Client: The site I'm asking about features an arginine on a helix, next to a row of hydrophobic side chains. It belongs to ClpS, the ATP-dependent Clp protease adapter protein of Helicobacter pylori.

The target sequence is: MKMHQIPTPTMSQVIMLNDSITTAEFMVSALRDFFDKPLEEAQKLMLSIHRDGDGVCGVYPYEIAIYKAVCVRDKARARFPLRLMVQEVK

The starting nanobody is: EVKLVESGGGLVQPGGSLRLSCAASGFTSSIAVTGWYRQTPGKQRDLVADIIGGRRTIYGDSVKGRFTISRDNTKNTVYLQMNSLKPEDTAVYYCAAFDERDFWEPYWGQGTQVTVSS

Folding the sequences together gives this model.
Amino acid sequence: MKMHQIPTPTMSQVIMLNDSITTAEFMVSALRDFFDKPLEEAQKLMLSIHRDGDGVCGVYPYEIAIYKAVCVRDKARARFPLRLMVQEVK
Amino acid sequence: EVKLVESGGGLVQPGGSLRLSCAASGFTSSIAVTGWYRQTPGKQRDLVADIIGGRRTIYGDSVKGRFTISRDNTKNTVYLQMNSLKPEDTAVYYCAAFDERDFWEPYWGQGTQVTVSS
């Protein structure tokens, strides 16, 4: 492909923030369903998020990172105040 | 300030079509997603469609193949083309905009009523 290609996508990380209301079960299900974590890895990451206050769910091209964050937020918003951020990785 | 104004709602017969518009102003470069959500009384707002970067789209399962979201960057306007409307599409439709730095709470419009009834 030549000069007409879309610029190389910026890689971004999706960060999940801990809170006192969102259940461990929901966080694990989101990590499995939207970030493709195997169960054991999702559980370990959920515990890490609780312990550290936040955690990186994955690194993706910018538009994909945004897409995943929106999907999780849309599933959570009726029940849980789960917050996510997307940050560029240098 | 970010402001979203919906228009185009109304009463339509089953099988009919409507086109919703969302006029946006005050957007910063960090506004990453614009979309349409809908709400019936006593229920939460459900995803209808999101558009990311003006190209990538996400649709709710019940509207796939019938609704199309699009964006006209020259007018700062997001559209929802609604075809093959069904009574279960009856709801208040809201335009929403999300900042990439905080997906906690989007900016919302005031909503426009869509009623599909024979």
């Amino acid at each position: 492909m030549k000069m007409h290609q879309i610029p190389t996508p910026t890689m971004s990380q999706v960060i999940m923030l801990n809170d006192s209301i969102t259940t461990a079960e929901f966080m694990v299900s989101a990590l499995r369903d939207f970030f493709d974590k195997p169960l054991e890895e999702a559980q370990k990451l959920m515990l890490s998020i609780h312990r550290d206050g936040d955690g990186v769910c994955g690194v993706y091209p910018y538009e994909i990172a945004i897409y995943k964050a929106v999907c999780v937020r849309d599933k959570a918003r009726a029940r849980f105040p789960l917050r996510l951020m997307v940050q560029e990785v240098k | 300030e970010v402001k979203l104004v919906e228009s185009g709602g109304g009463l339509v017969q089953p099988g009919g079509s409507l086109r919703l518009s969302c006029a946006a102003s005050g957007f910063t470069s960090s506004i990453a997603v614009t979309g349409w959500y809908r709400q019936t009384p006593g229920k939460q707002r459900d995803l209808v469609a999101d558009i990311i970067g003006g190209r990538r789209t996400i649709y709710g399962d019940s509207v796939k193949g019938r609704f199309t979201i699009s964006r006209d960057n020259t007018k700062n306007t997001v559209y929802l083309q609604m075809n093959s409307l069904k009574p279960e599409d009856t709801a208040v439709y809201y335009c929403a905009a999300f900042d990439e730095r905080d997906f906690w709470e989007p900016y919302w419009g005031q909503g426009t009523q869509v009623t599909v009834s024979s």

How do they meet?

Consultant: Every structure and outcome here is a computer prediction, with nothing measured in the laboratory. With each chain numbered sequentially, rather than by an antibody scheme, your arginine is R73. The binder's F98 lies against it, while binder residues A32, V33, I52, I58 and F103 cover the target's I66, Y67 and V70. The acidic target residues E63 and D74 flank that patch. Each mutant is compared with the parent sequence, meaning the best design so far.

Client: What does F103I do in the binder's CDR3?

Consultant: Predicted affinity rises slightly, and this mutant becomes the parent sequence. Phenylalanine touches the target's I66, A69, V70 and V86 and shares a backbone hydrogen bond with L84. Isoleucine gives those up, keeping only the backbone hydrogen bond to R73. However, binder D50 gains a salt bridge with target R73, and binder W104 now lies against that arginine and bonds to the target's L84 backbone. These gains may offset the lost packing.

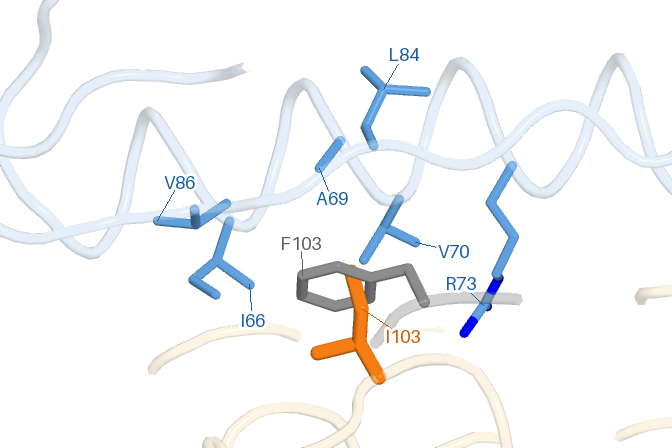
F103I is shown with target I66, A69, V70, R73, L84 and V86, the old side chain in gray, the new in orange and the target's residues in blue. In every panel, a dashed line is a polar contact in that particular model; the discussion ignores those that don't recur across predictions.

Client: And W104T, next door?

Consultant: It underperforms in silico. Tryptophan spreads across the target's R73, R83 and L84 and hydrogen bonds to the L84 backbone. Threonine is probably too small to replace that surface, although the mutant has no reliable placement from which to read new contacts.

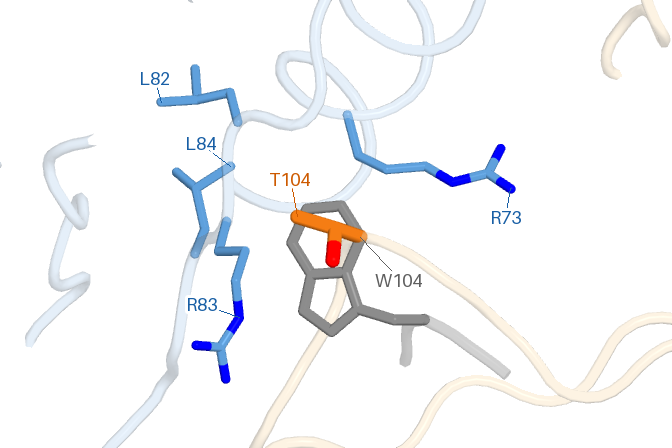
W104T appears with target R73, L82, R83 and L84.

Client: How about I52H, in CDR2?

Consultant: Predicted affinity falls sharply. Isoleucine rests on the target's I66, whereas the histidine mutant cannot be positioned with confidence. A polar ring is plausibly a poor partner for that aliphatic side chain.

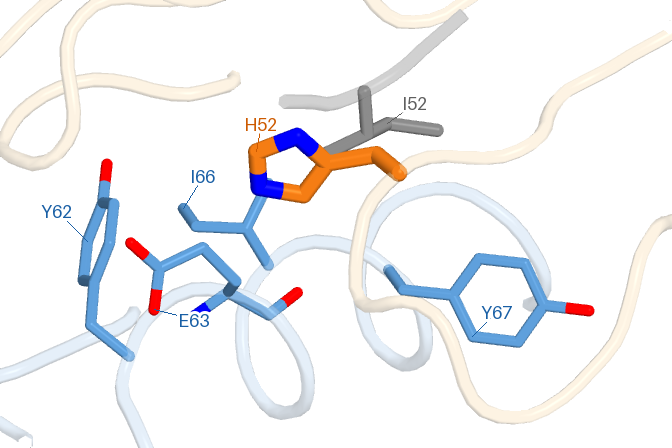
I52H is drawn with target Y62, E63, I66 and Y67.

Client: What happens with R55H in the same loop?

Consultant: Predicted affinity is about level, so the parent sequence stays. Arginine's salt bridge with target E63 gives way to a glancing histidine contact, and binder I52 moves from the target's I66 to Y67. That salt bridge seems dispensable here.

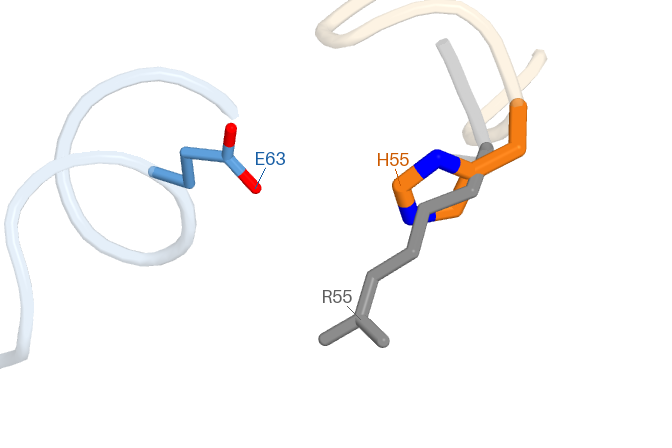
R55H is shown beside target E63.

Client: And the combination D50Q+R55H+E100I, spanning CDR2 and CDR3?

Consultant: That is a far poorer predicted binder, with no dependable model of the complex. In the parent sequence, binder D50 and R55 form salt bridges with target R73 and E63 respectively, and binder E100 hydrogen bonds to target Y62. Since R55H alone changes little, suspicion falls on the other mutations or on the combined loss, but these cannot be separated.

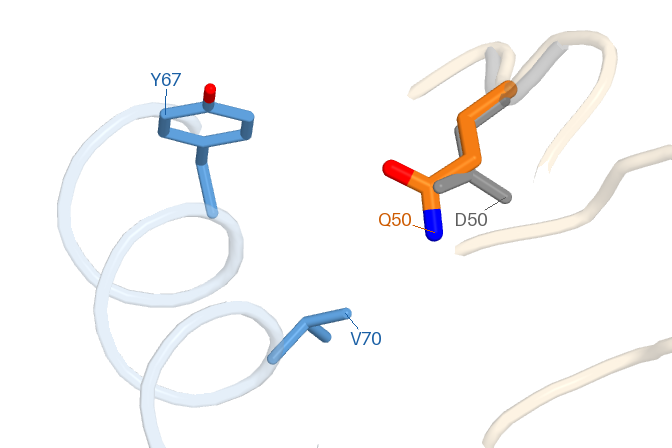
D50Q is shown with target Y67 and V70, the old binder laid onto the new pose.

Client: What about asparagine in CDR2, I52N?

Consultant: It underperforms heavily in silico. Isoleucine's contact with target I66 has no trustworthy counterpart in the mutant, whose placement is uncertain. Together with histidine, this suggests that the position needs a nonpolar side chain.

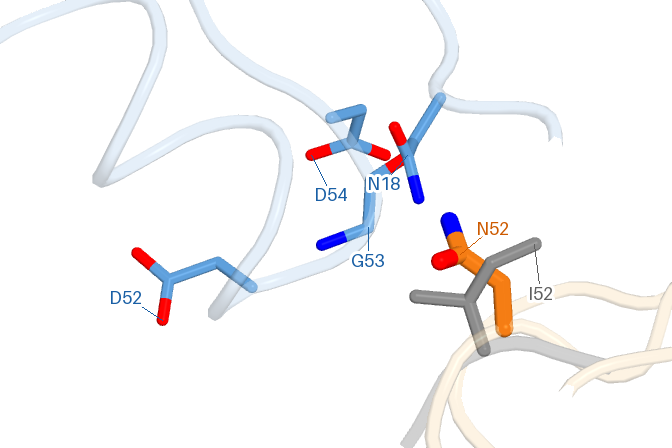
I52N appears with target N18, D52, G53 and D54, the old binder superimposed on the new pose.

Client: How does I103K fare in CDR3?

Consultant: Predicted affinity falls steeply, and no convincing arrangement emerges. Isoleucine bonds to target R73 through its backbone, which lysine could also do in principle. The likelier trouble is putting a charge near the hydrophobic target residues that the original phenylalanine touches.

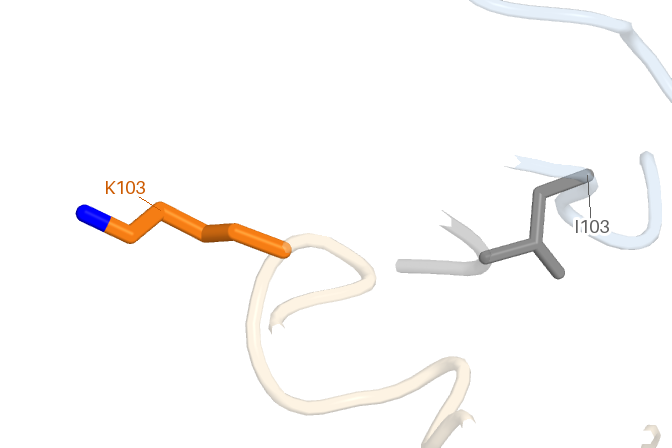
I103K is shown with the old binder laid onto the new pose and no target residue near enough to draw.

Client: What does F98W do in that loop?

Consultant: It performs about the same in silico and is not kept. Either ring lies against target R73, as aromatic faces often do with arginine's flat, charged end. Binder I52 gains contact with target Y67 and V70, and binder R56 forms a salt bridge with target E63, yet these additions bring no clear predicted benefit.

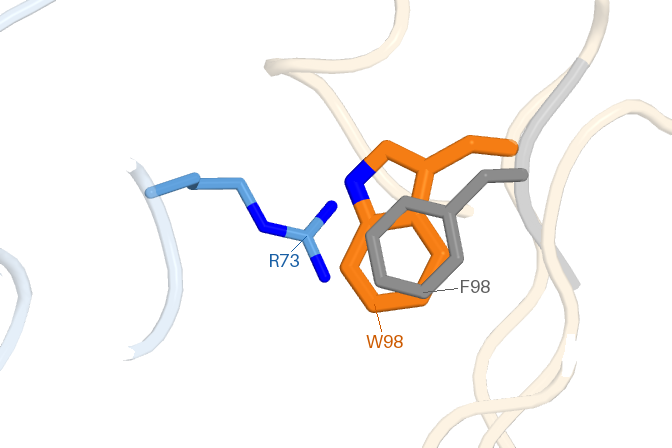
F98W is drawn with target R73.

Client: And F98Q?

Consultant: This mutant is a much poorer predicted binder. The ring that covers target R73 is gone, and where glutamine would sit is unclear. With phenylalanine and tryptophan both accepted, an aromatic face appears to be what matters.

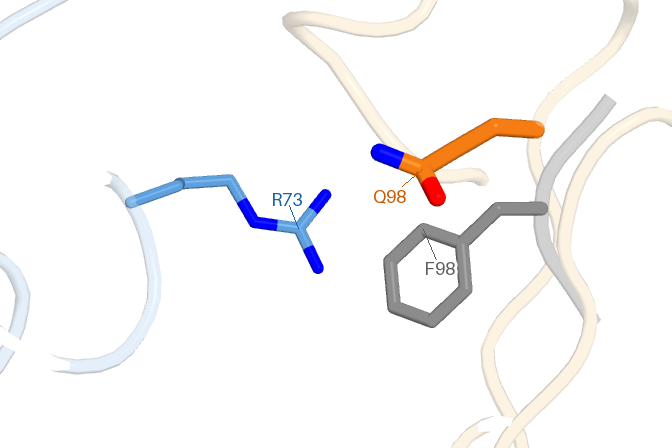
F98Q is drawn with target R73.

Client: What comes of D50H+F98W+W104D?

Consultant: Predicted affinity hardly moves, and the parent sequence is unchanged. The binder shifts on the target. Its H50 loses the salt bridge to target R73 and only grazes Y67, while its W98 sits on target V70 instead of R73. Binder D104 trades tryptophan's broad coverage for packing and a salt bridge with target R83, plus a backbone hydrogen bond to R73. The framework's Y37 also switches its hydrogen bond from target R73 to D74. The new charge pair may explain why aspartate is tolerated where threonine is not, but the accompanying mutations leave that uncertain.

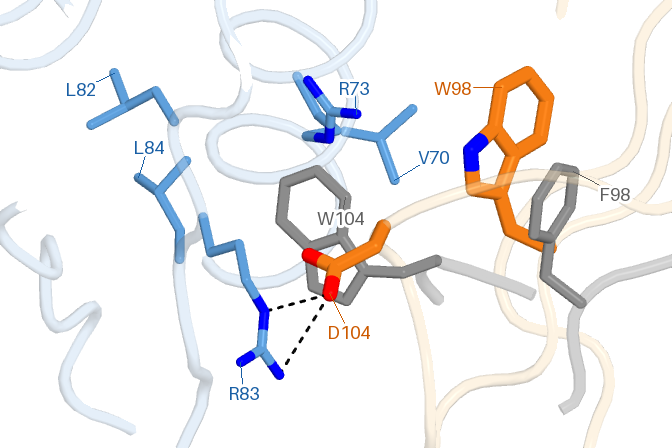
W104D and F98W appear with target V70, R73, L82, R83 and L84.

Client: And V33L+I52F+F98W, with a mutation in each CDR?

Consultant: It underperforms by a wide margin in silico. In the parent sequence, binder V33 brushes target I66 and V70, with binder I52 on target I66 and binder F98 on target R73. The mutant's contacts are too uncertain to describe. F98W alone is neutral, so crowding by the phenylalanine at 52 is one possibility, though no mutant isolates it.

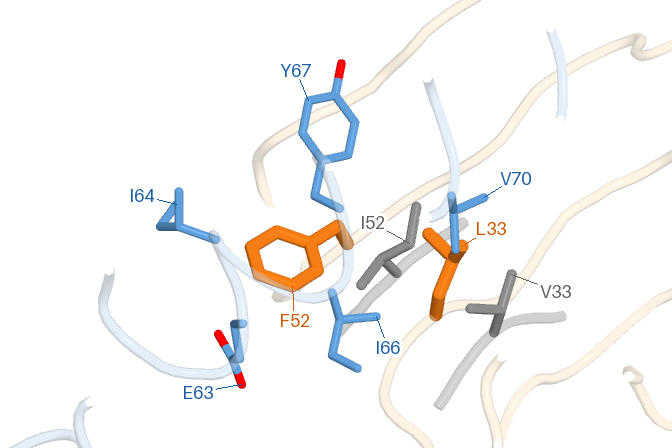
I52F and V33L are shown with target E63, I64, I66, Y67 and V70.

Client: How about V33L+T57I+I103L, also across the CDRs?

Consultant: Predicted affinity rises greatly, making this the parent sequence. Binder L33 packs against target V70, which valine only skims. Binder L103 reaches target I66 and keeps the backbone hydrogen bond to R73. Binder position 57 has only marginal contact with target Y67, before and after. Elsewhere, binder I52 gains target Y67 and V70, and binder E100 settles against target Y62, although binder W104 loses its hydrogen bond to target L84. The leucines probably fit the hydrophobic patch more closely, but the credit belongs to the set.

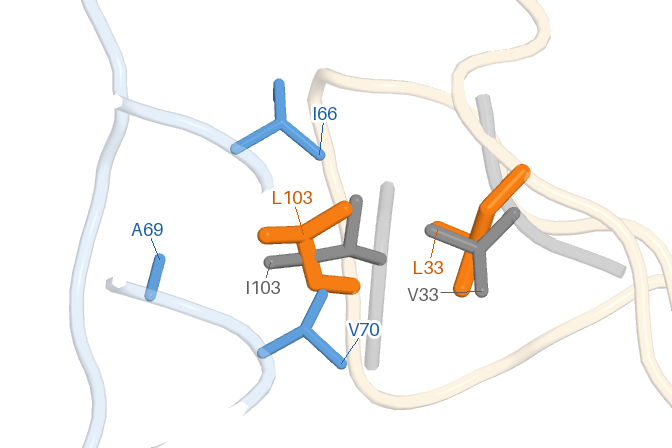
I103L and V33L are drawn with target I66, A69 and V70.

Client: What does D50W do in CDR2?

Consultant: It outperforms the parent sequence in silico and replaces it. Aspartate has a salt bridge with target R73 but also sits near the negative D74. Tryptophan instead lies across the target's Y67, V70 and C71. Binder Y37 moves its hydrogen bond from target R73 to D74, and binder L33 gains target I66, while binder I52 and R56 lose their packing with target V70 and Y67 respectively. Added nonpolar coverage and relief from charge repulsion seem to outweigh the lost salt bridge.

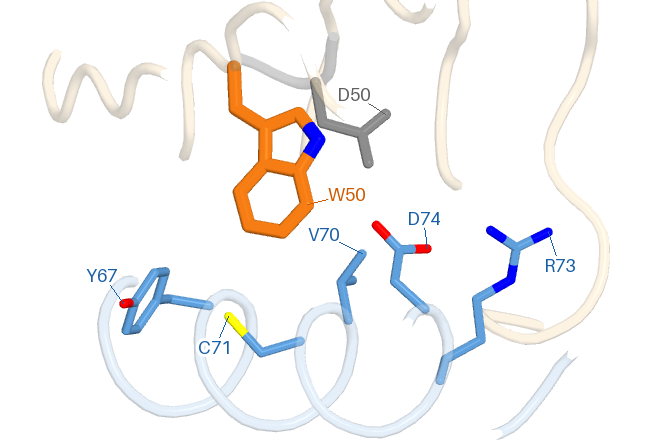
D50W appears with target Y67, V70, C71, R73 and D74.

Client: And I58F, further along CDR2?

Consultant: It is an equivalent predicted binder, near enough, and is not carried forward. Both side chains rest on target Y67, while binder R55 and R56 lose their salt bridges with target E63. The larger ring offers no evident net advantage.

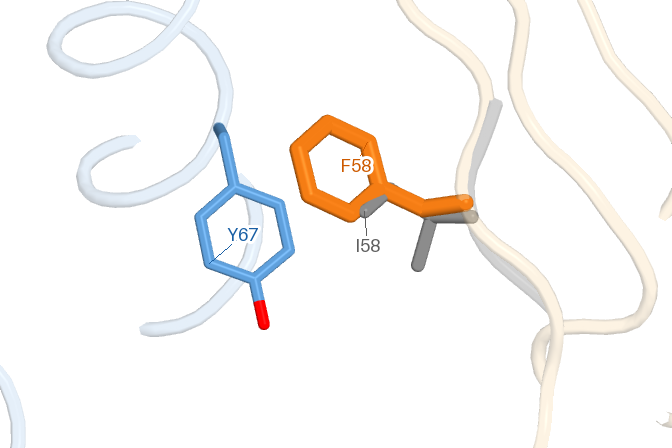
I58F is shown beside target Y67.

Client: Which design comes out best overall?

Consultant: The one carrying V33L+D50W+T57I+F103L relative to the start. It is a far better predicted binder than the starting nanobody, and its interface is modelled with confidence.

Its sequence is: EVKLVESGGGLVQPGGSLRLSCAASGFTSSIALTGWYRQTPGKQRDLVAWIIGGRRIIYGDSVKGRFTISRDNTKNTVYLQMNSLKPEDTAVYYCAAFDERDLWEPYWGQGTQVTVSS

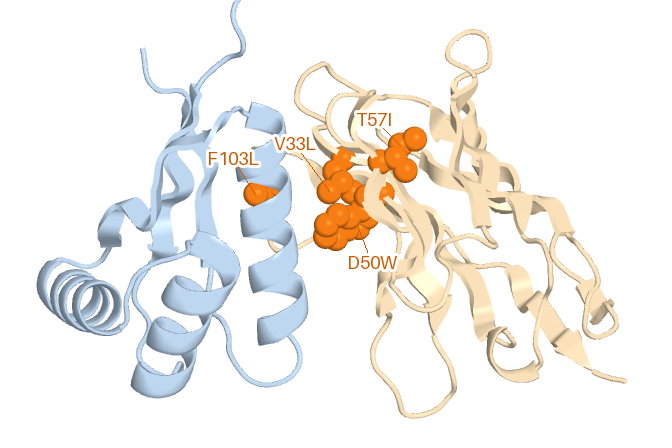
The whole final complex has the target in pale blue and the binder in pale orange, with side chains that differ from the start as orange spheres.

Client: So what does this target want from a binder?

Consultant: The predictions favor close nonpolar coverage of the target helix at I66, Y67, V70 and C71. On the binder, that means tryptophan at 50, isoleucine at 52 and leucines at 33 and 103, with the caveat that the leucines arrive together with T57I. They also favor aromatic faces around target R73: phenylalanine or tryptophan at binder position 98, and tryptophan at 104, which extends to the target's R77 and P81 through R83. Binder Y37 and E100 add hydrogen bonds to target D74 and Y62. Salt bridges to target E63 look negotiable, and binder position 58 accepts either isoleucine or phenylalanine.

The predictions disfavor polar side chains at binder position 52, lysine at 103, glutamine at 98 and threonine at 104, and extra bulk at 52 is suspect. They reward a side chain's fit to this hydrophobic surface more consistently than additional charge pairs.